Side-chain swaps in an antibody against a DjlA domain protein

The target is a co-chaperone DjlA N-terminal domain-containing protein from Hyphomicrobiales.

Target sequence: MTKSLDHHEALIYTMVTTSAVDRTMSGAELARIGEIVSHLPIFADYDANGLVDASQACGELLGSESGLDIVLDLVRSSLPMRLRETAYALALEIAAADLDVRPEETRFLELLAEALEIDMLTKSAIERGIRARNQVL

Starting Fv, with heavy (HC) and light (LC) chains each numbered sequentially: VH: QVQLVQSGAEVKKPGASVKVSCKASGYTLTKYMMNWMRQAPGQGLEWMGWILSNGDLNTYADKFQGRVTFTLDTSISTAYMELSRLRSDDTAVYYCARESDSRYSPLLYWGQGTLVTVSS VL: DVVMTQSPLSLPVTLGQPASISCRSSQSLRRPFGSNSLHWYLQKPGQSPQLLIYLASNRFSGVPDRFSGSGSGTDFTLKISRVEAEDVGVYYCMQNLFFLSTFGQGTKLEIK

Folding the sequences together gives this model.
């Protein structure tokens, strides 16, 4: 039986993995994901009461042998093509919320872009947009 | 300068409820997970769950699901743990603890503990 | 659920001698890029627990360098190179893999 996620779960797994690939997710990072789920239009029909359970399920997979590969495969197979860019953008937004993007987050973002087949122009455009949004004087 | 100050000891009868408070200072209550633990006399630490926001972001250990409720009152920077249908084996010291500032989230700041005694 | 098993549960030690405490988890605590979500606490008599070691091997600020942690995956060890009187108490390992935490049973260290 092939395991699959709906598109909400796939986006949540993407955000959770970005935060938690080499550490336990902090309260601040979970709160950020909660804000995205509450306000972003793609989540308008999502029952936000399921967020903690979905995040825990993702975390459990990440703790298993080959867990990162399993999560990347689930996200790739579960997302419609047009949402692959959305997943990358959300991952980058979560990574940027940590003040600095850490090496492990950069590594995950590269693996994610490869798994979702995000071309270099699209990847660069998303990165430029997120950087522009987070500029400070 | 982060401090967690808990309410005083309580004596309860079986079947009652208890609500332990944990007043936080030195940070914004909803920015960090507040964890609750307990420790029965002569026994080890037992994790009960955490809360980040009322009604949305919280979890309870399976053993306590259905009997424990965590809440926050941000206006007075205070977290609460309420345990219902108390039994004698709920006699324990109850602790609140906040996750660290670091992204690795070990429990760093602990309250002083609140003894709850359940006896007839 | 992740089960944490400590040994020994009681550890009498002569002052100045080394001590070693083992912690084993029922599943791997290793994160995809190599860190382990395992922490060590000391609860001194009459006090709240205090953090000693985080992520298996990192001493928390102010913890004496006679404390060291090691291990990966499912097997972890806390070592005290020379036990001092102030080290008396109960030592706990704790895992916090993704929103759920579990403590080991505790190891009571006593001076004999």
């Amino acid at each position: 039986m092939t395991k699959s996620l709906d598109h909400h779960e796939a986006l949540i797994y993407t955000m959770v993995t970005t935060s938690a690939v080499d550490r336990t997710m902090s309260g601040a990072e979970l709160a950020r994901i909660g804000e995205i789920v509450s306000h972003l239009p793609i989540f308008a029909d999502y029952d936000a009461n399921g967020l903690v359970d979905a995040s825990q399920a993702c975390g459990e997979l990440l703790g298993s042998e080959s867990g990162l590969d399993i999560v990347l495969d689930l996200v790739r197979s579960s997302l419609p093509m047009r949402l692959r860019e959305t997943a990358y953008a959300l991952a980058l937004e979560i990574a940027a919320a940590d003040l600095d993007v850490r090496p492990e987050e950069t590594r995950f973002l590269e693996l994610l872009a490869e798994a979702l087949e995000i071309d270099m122009l699209t990847k660069s455009a998303i990165e430029r947009g997120i950087r522009a949004r987070n500029q400070v004087l | 300068q982060v401090q967690l100050v808990q309410s005083g000891a309580e004596v309860k009868k079986p079947g009652a409820s208890v609500k332990v408070s944990c007043k936080a200072s030195g940070y914004t209550l909803t920015k960090y997970m507040m964890n609750w633990m307990r420790q029965a006399p002569g026994q080890g630490l037992e994790w009960m769950g955490w809360i980040l926001s009322n009604g949305d972001l919280n979890t309870y250990a399976d053993k306590f699901q259905g009997r424990v409720t965590f809440t926050l009152d941000t206006s007075i920077s205070t977290a609460y743990m309420e345990l219902s249908r108390l039994r004698s084996d709920d006699t324990a010291v109850y602790y609140c603890a906040r996750e660290s500032d670091s992204r690795y989230s070990p429990l760093l700041y602990w309250g002083q503990g609140t003894l709850v005694t359940v006896s007839s | 659920d992740v089960v944490m098993t400590q040994s020994p549960l009681s550890l009498p030690v002569t002052l100045g001698q080394p001590a070693s405490i083992s912690c084993r988890s029922s599943q791997s605590l290793r994160r995809p890029f190599g860190s382990n979500s395992l922490h060590w606490y000391l609860q001194k008599p009459g006090q709240s627990p205090q953090l000693l070691i985080y992520l298996a091997s990192n001493r928390f600020s102010g913890v004496p360098d006679r404390f060291s942690g090691s291990g990966s995956g499912t097997d972890f060890t806390l070592k005290i190179s020379r036990v001092e009187a102030e080290d008396v108490g109960v030592y706990y390992c704790m895992q916090n893999l993704f929103f759920l935490s579990t403590f080991g049973q505790g190891t009571k260290l006593e001076i004999k």

All structures and binding effects here are computational predictions, and none was measured experimentally.

1. Q: What happens with leucine in place of both HC Met33 and LC Pro32? A: The variant scores far below its parent, the starting design, which is retained. Met33 lies against target Gly27 and Leu30, and Pro32 against target Val21 and Leu68. The variant cannot be placed reliably, so the cause is unclear.

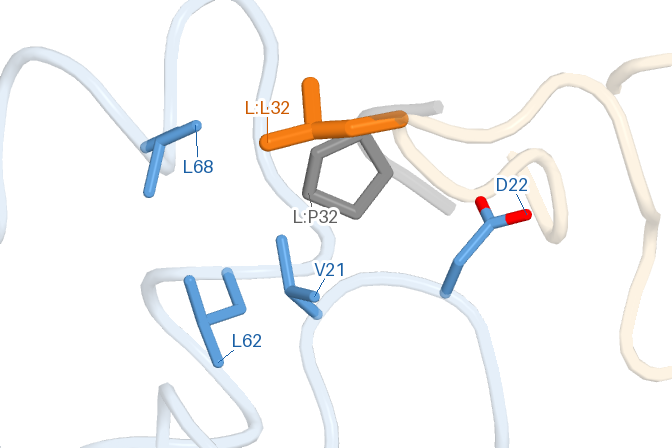
Leucine (orange) in place of LC Pro32 (gray), overlaid on the parent's pose, with target Val21, Asp22 and Leu68 (blue). Only one of the repeated predictions is pictured each time, with dashes for its possible hydrogen bonds; the text follows the consensus of the predictions, so the two can differ.

2. Q: How about tyrosine in place of HC Leu57 and arginine in place of LC Ser37? A: Predicted affinity decreases sharply, and neither swap is kept. Leu57 rests on target Leu30, while Ser37 grazes target Thr24. Larger side chains might crowd these sites, but there is no dependable structure to show it.

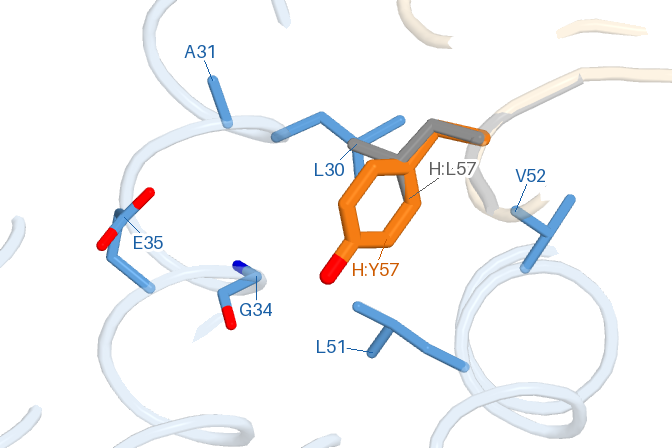
Tyrosine in place of HC Leu57, overlaid on the parent's pose, near target Leu30, Leu51 and Val52.

3. Q: What follows from aspartate in place of HC Lys31 and leucine in place of HC Asn58? A: Predicted affinity increases greatly, making this the parent. Before and after, position 31 only brushes target Gly27 and Ala28, and position 58 target Val52. LC Ser35 settles against target Asp22, but the contacts do not explain so large a gain.

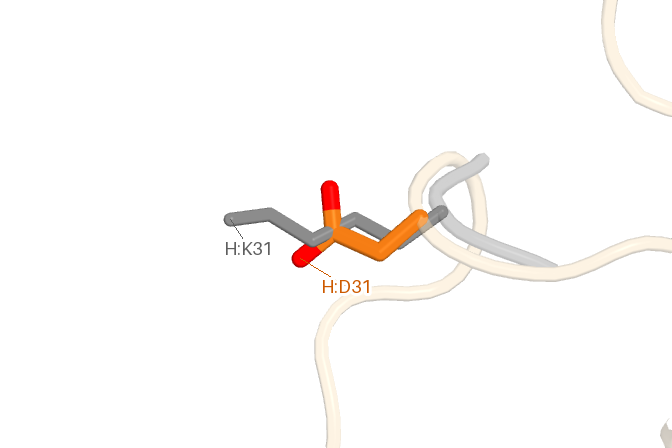
Aspartate in place of HC Lys31.

4. Q: How does tyrosine in place of both HC Leu52 and LC Arg31 fare? A: It scores below the parent and is dropped. Tyr52 trades target Leu30 for Ala28. Tyr31 stays against the target loop but lacks arginine's hydrogen bonds to Thr24 and the Ala20 and Arg23 backbone. Either swap could be responsible.

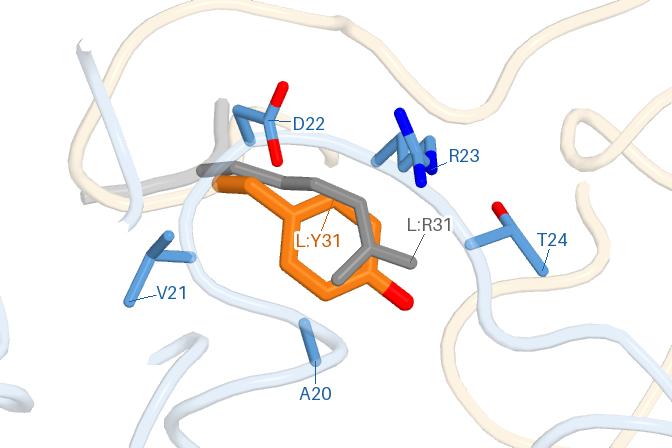
Tyrosine in place of LC Arg31, beside target Ala20 through Thr24.

5. Q: What about proline in place of HC Asp31 and arginine in place of HC Leu52? A: Predicted affinity decreases steeply, so the parent stands. No trustworthy pose emerges. Leu52 covers target Gly27, Leu30 and Ala31, a nonpolar patch that probably suits a charge poorly, though proline could also distort its own loop.

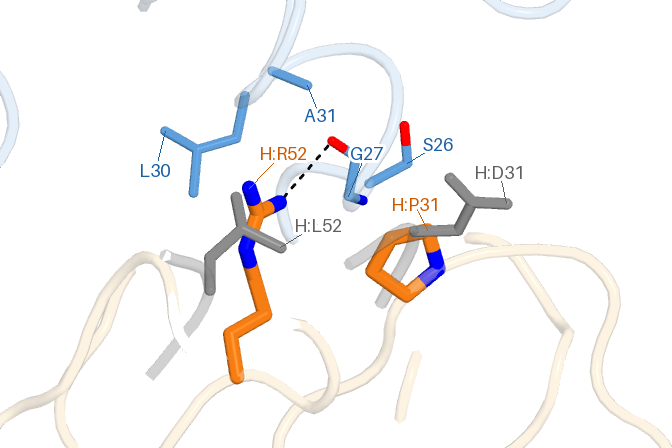
Arginine in place of HC Leu52 and proline in place of HC Asp31, with target Gly27, Leu30 and Ala31.

6. Q: What comes of glutamate in place of HC Ser102 and phenylalanine in place of LC Arg31? A: This variant scores above the parent and replaces it. Neither residue at 102 contacts the target steadily. Phe31 gives up arginine's hydrogen bonds but lies along target Val21 through Thr24. New hydrogen bonds join LC Ser37 to target Thr24 and the HC Arg103 backbone to target Arg23, while LC Ser35 loses bonds to target Asp22. Both swaps lower the binder's net charge, which may help near target Arg23, but neither is tested alone.

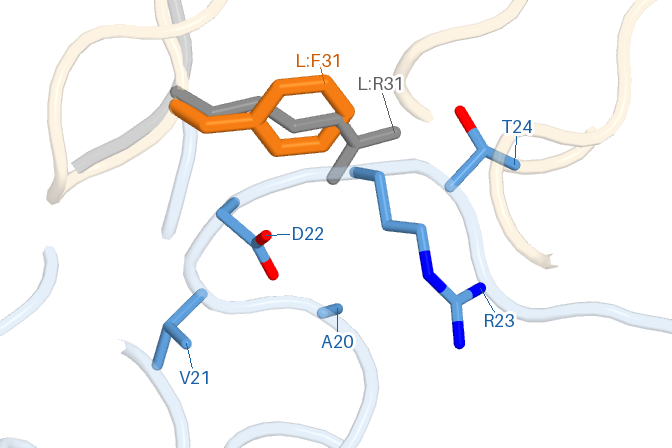
Phenylalanine in place of LC Arg31, beside target Ala20 through Thr24.

7. Q: What results from asparagine in place of LC Phe31 and isoleucine in place of LC Pro32? A: The pair scores far below the parent and is discarded. Phe31 lines the target loop, and Pro32 meets target Val21, Leu62 and Leu68. Losing both aromatic surface and proline's rigidity may unsettle this region, although the variant's placement is too uncertain to tell.

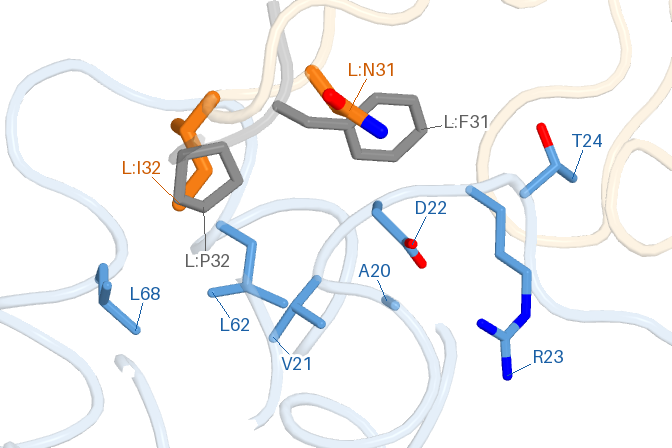
Asparagine in place of LC Phe31 and isoleucine in place of LC Pro32, with target Ala20 through Thr24, Leu62 and Leu68.

8. Q: How do phenylalanine in place of HC Leu52 and serine in place of LC Leu100 perform? A: Predicted affinity decreases, leaving the parent unchanged. Like tyrosine earlier, Phe52 exchanges target Leu30 for Ala28, and HC Met33 also loses Leu30, suggesting that rings fit poorly here. Ser100 gives up a faint contact with target Gln56, which may contribute.

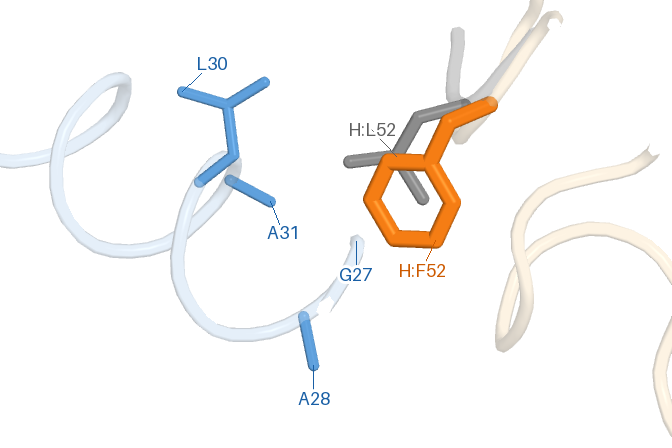
Phenylalanine in place of HC Leu52, with target Gly27, Ala28, Leu30 and Ala31.

9. Q: What is the effect of valine in place of LC Leu97 and leucine in place of LC Phe99? A: Predicted affinity increases, and both swaps carry forward. Position 97 still only skims target Thr24. Leu99 keeps target Met25 and Gln56 but leaves Ser55. A smaller nonpolar side chain may fit more comfortably, though the contacts give no clear reason.

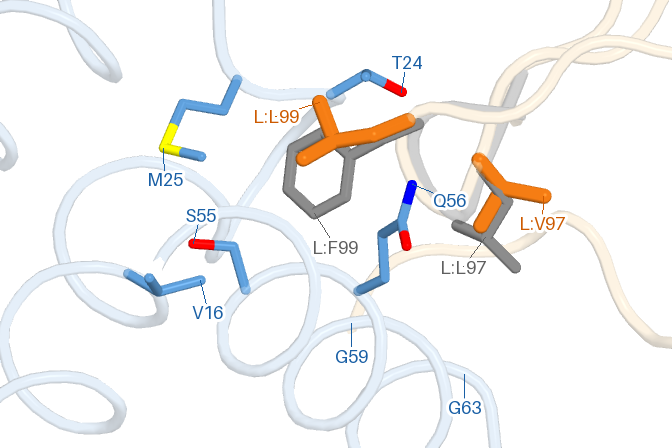
Leucine in place of LC Phe99 and valine in place of LC Leu97, with target Thr24, Met25, Ser55 and Gln56.

10. Q: And valine in place of HC Asp31, with glutamine in place of LC Leu99? A: The variant scores below the parent, which stays. Position 31 remains peripheral. Gln99 hydrogen-bonds to the target Met25 backbone but loses leucine's packing against Met25 and Gln56. The new bond may not repay the cost of taking an amide out of water.

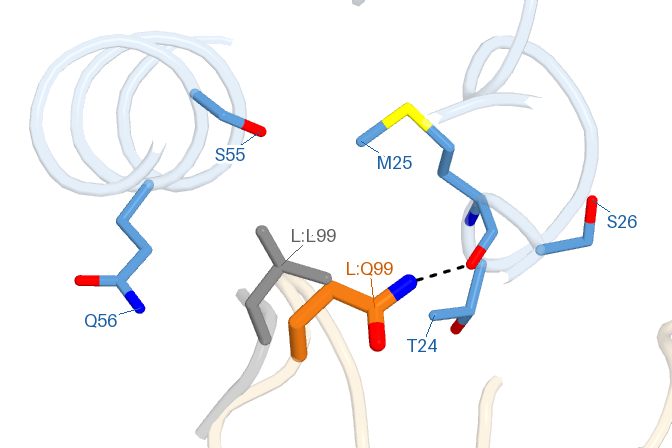
Glutamine in place of LC Leu99, near target Met25, Ser55 and Gln56.

11. Q: What do aspartate in place of HC Arg103 and tryptophan in place of LC Leu99 do? A: They decrease predicted affinity and are set aside. Arg103 forms salt bridges with target Asp22 and Glu29 and hydrogen bonds to the target backbone at Ser19 and Arg23, whereas Asp103 holds no lasting contact. Trp99 adds target Thr24, Leu30 and Ser55, plus a bond to the Met25 backbone. Losing arginine plausibly outweighs these additions, or tryptophan's bulk may itself be costly.

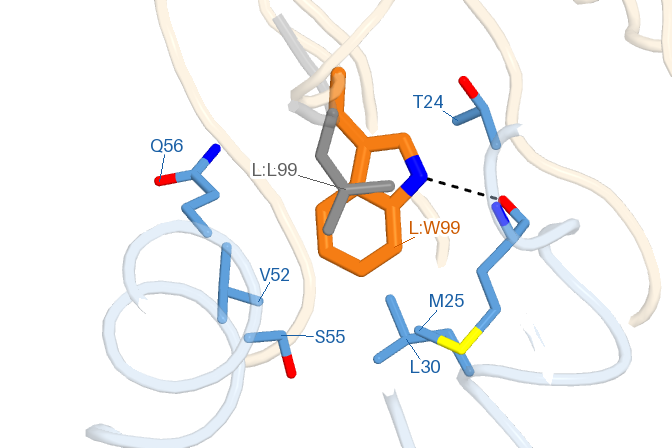
Tryptophan in place of LC Leu99, near target Thr24, Met25, Leu30, Ser55 and Gln56.

12. Q: Where do tyrosine in place of HC Trp50 and asparagine in place of LC Phe33 leave the design? A: It scores far below the parent and goes no further. Tyr50 keeps target Leu30 but loses Val52. Asn33 preserves the backbone bond to target Val21 but no longer packs against Val21, Leu68, Arg107 or Phe108. Lost nonpolar contact at either site, or both, is the likely cause.

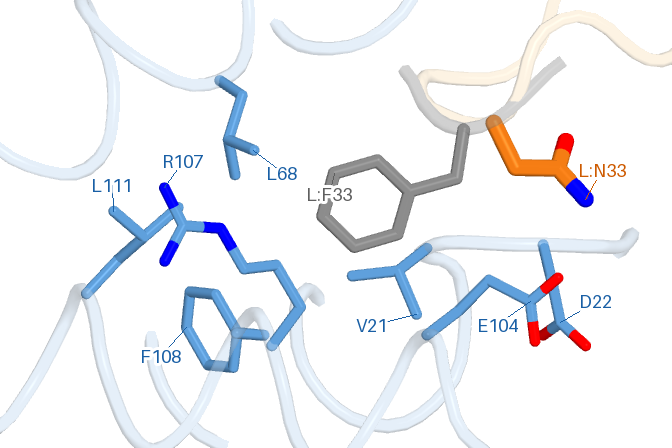
Asparagine in place of LC Phe33, with target Val21, Leu68, Glu104, Arg107 and Phe108.

13. Q: What changes with threonine in place of HC Tyr104 and arginine in place of LC Ser35? A: Predicted affinity decreases, so the parent remains. Thr104 loses a glancing contact with target Arg23. Ser35 hydrogen-bonds to the target Asp22 backbone, while Arg35 merely brushes Asp22 and Glu104. Nearby acids thus do not guarantee a salt bridge.

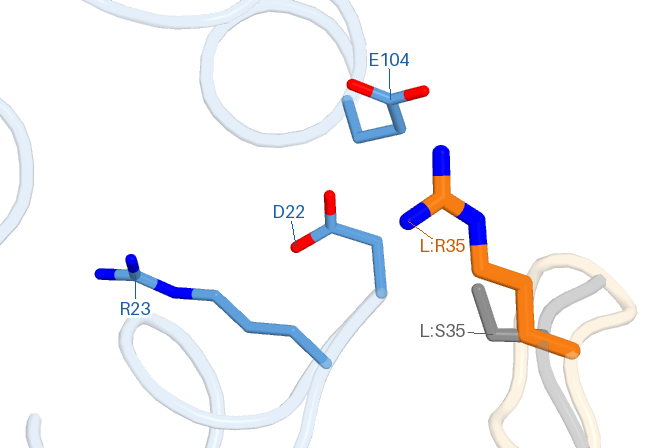
Arginine in place of LC Ser35, near target Asp22, Arg23 and Glu104.

14. Q: How does the design respond to asparagine in place of HC Arg103 and isoleucine in place of LC Phe33? A: It scores below the parent, and neither swap survives. Asn103 hydrogen-bonds to target Ser26 and Asp98 but cannot form arginine's salt bridges. Ile33 retains target Val21, Glu104 and Arg107 while losing Asp22, Leu68 and Phe108. Both seem only partial substitutes.

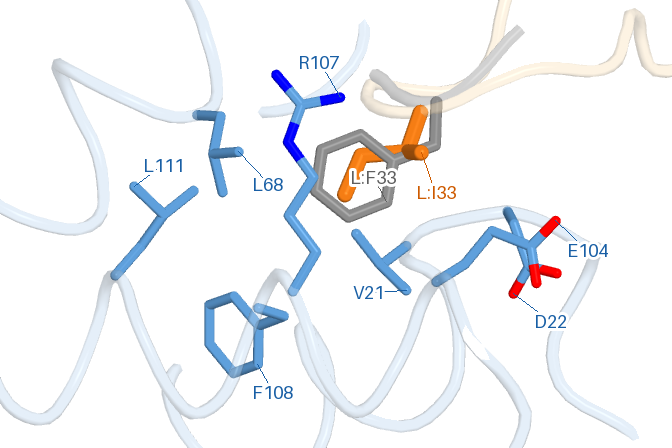
Isoleucine in place of LC Phe33, with target Val21, Leu68, Glu104, Arg107 and Phe108.

15. Q: What happens with tyrosine in place of HC Leu57 and glycine in place of LC Phe31? A: Predicted affinity decreases, and the parent is kept. Tyr57 reaches beyond target Leu30 to Gly34, Leu51 and Val52. Gly31, however, abandons the ring's packing along target Ala20 through Thr24, and LC Pro32 loses target Val21. These losses probably dominate, though tyrosine's own effect is unknown.

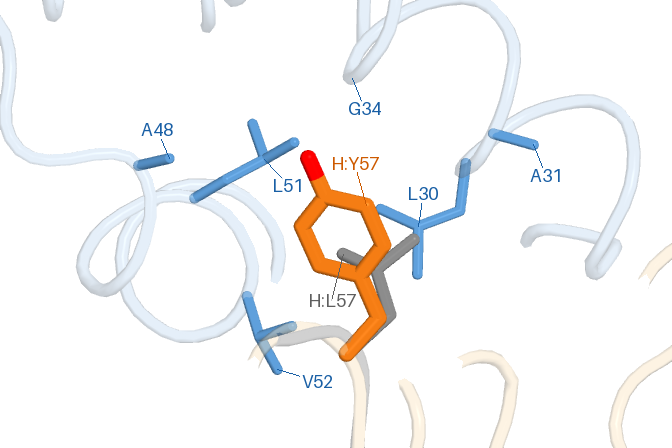
Tyrosine in place of HC Leu57, near target Leu30, Gly34, Leu51 and Val52.

Variant 9 is the best overall, with predicted affinity far above the start. It carries HC Asp31, Leu58 and Glu102, and LC Phe31, Val97 and Leu99.

Final sequence: VH: QVQLVQSGAEVKKPGASVKVSCKASGYTLTDYMMNWMRQAPGQGLEWMGWILSNGDLLTYADKFQGRVTFTLDTSISTAYMELSRLRSDDTAVYYCARESDERYSPLLYWGQGTLVTVSS VL: DVVMTQSPLSLPVTLGQPASISCRSSQSLRFPFGSNSLHWYLQKPGQSPQLLIYLASNRFSGVPDRFSGSGSGTDFTLKISRVEAEDVGVYYCMQNVFLLSTFGQGTKLEIK

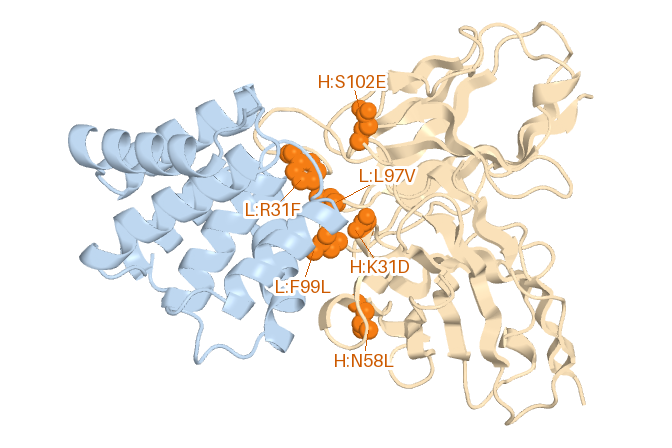
The final complex, with the target pale blue, the binder pale orange and side chains that differ from the start as orange spheres.

Because the swaps come in pairs, preferences at single positions are inferences. The predictions favor a nonpolar LC Phe31, Pro32 and Phe33 segment covering the target from Ala20 to Thr24 and reaching Leu68 and Phe108. Beside it, they favor small hydrogen-bonding side chains at LC 35 and 37, and arginine at HC 103 to pair with target Asp22 and Glu29. Along the target helices, they favor HC Trp50 over Leu30 and Val52, and leucine at HC 52, HC 57 and LC 99. They disfavor shrinking the rings at LC 31 and 33, replacing LC Pro32, placing rings or arginine at HC 52, putting arginine at LC 35 or 37, and making LC 99 polar or bulky.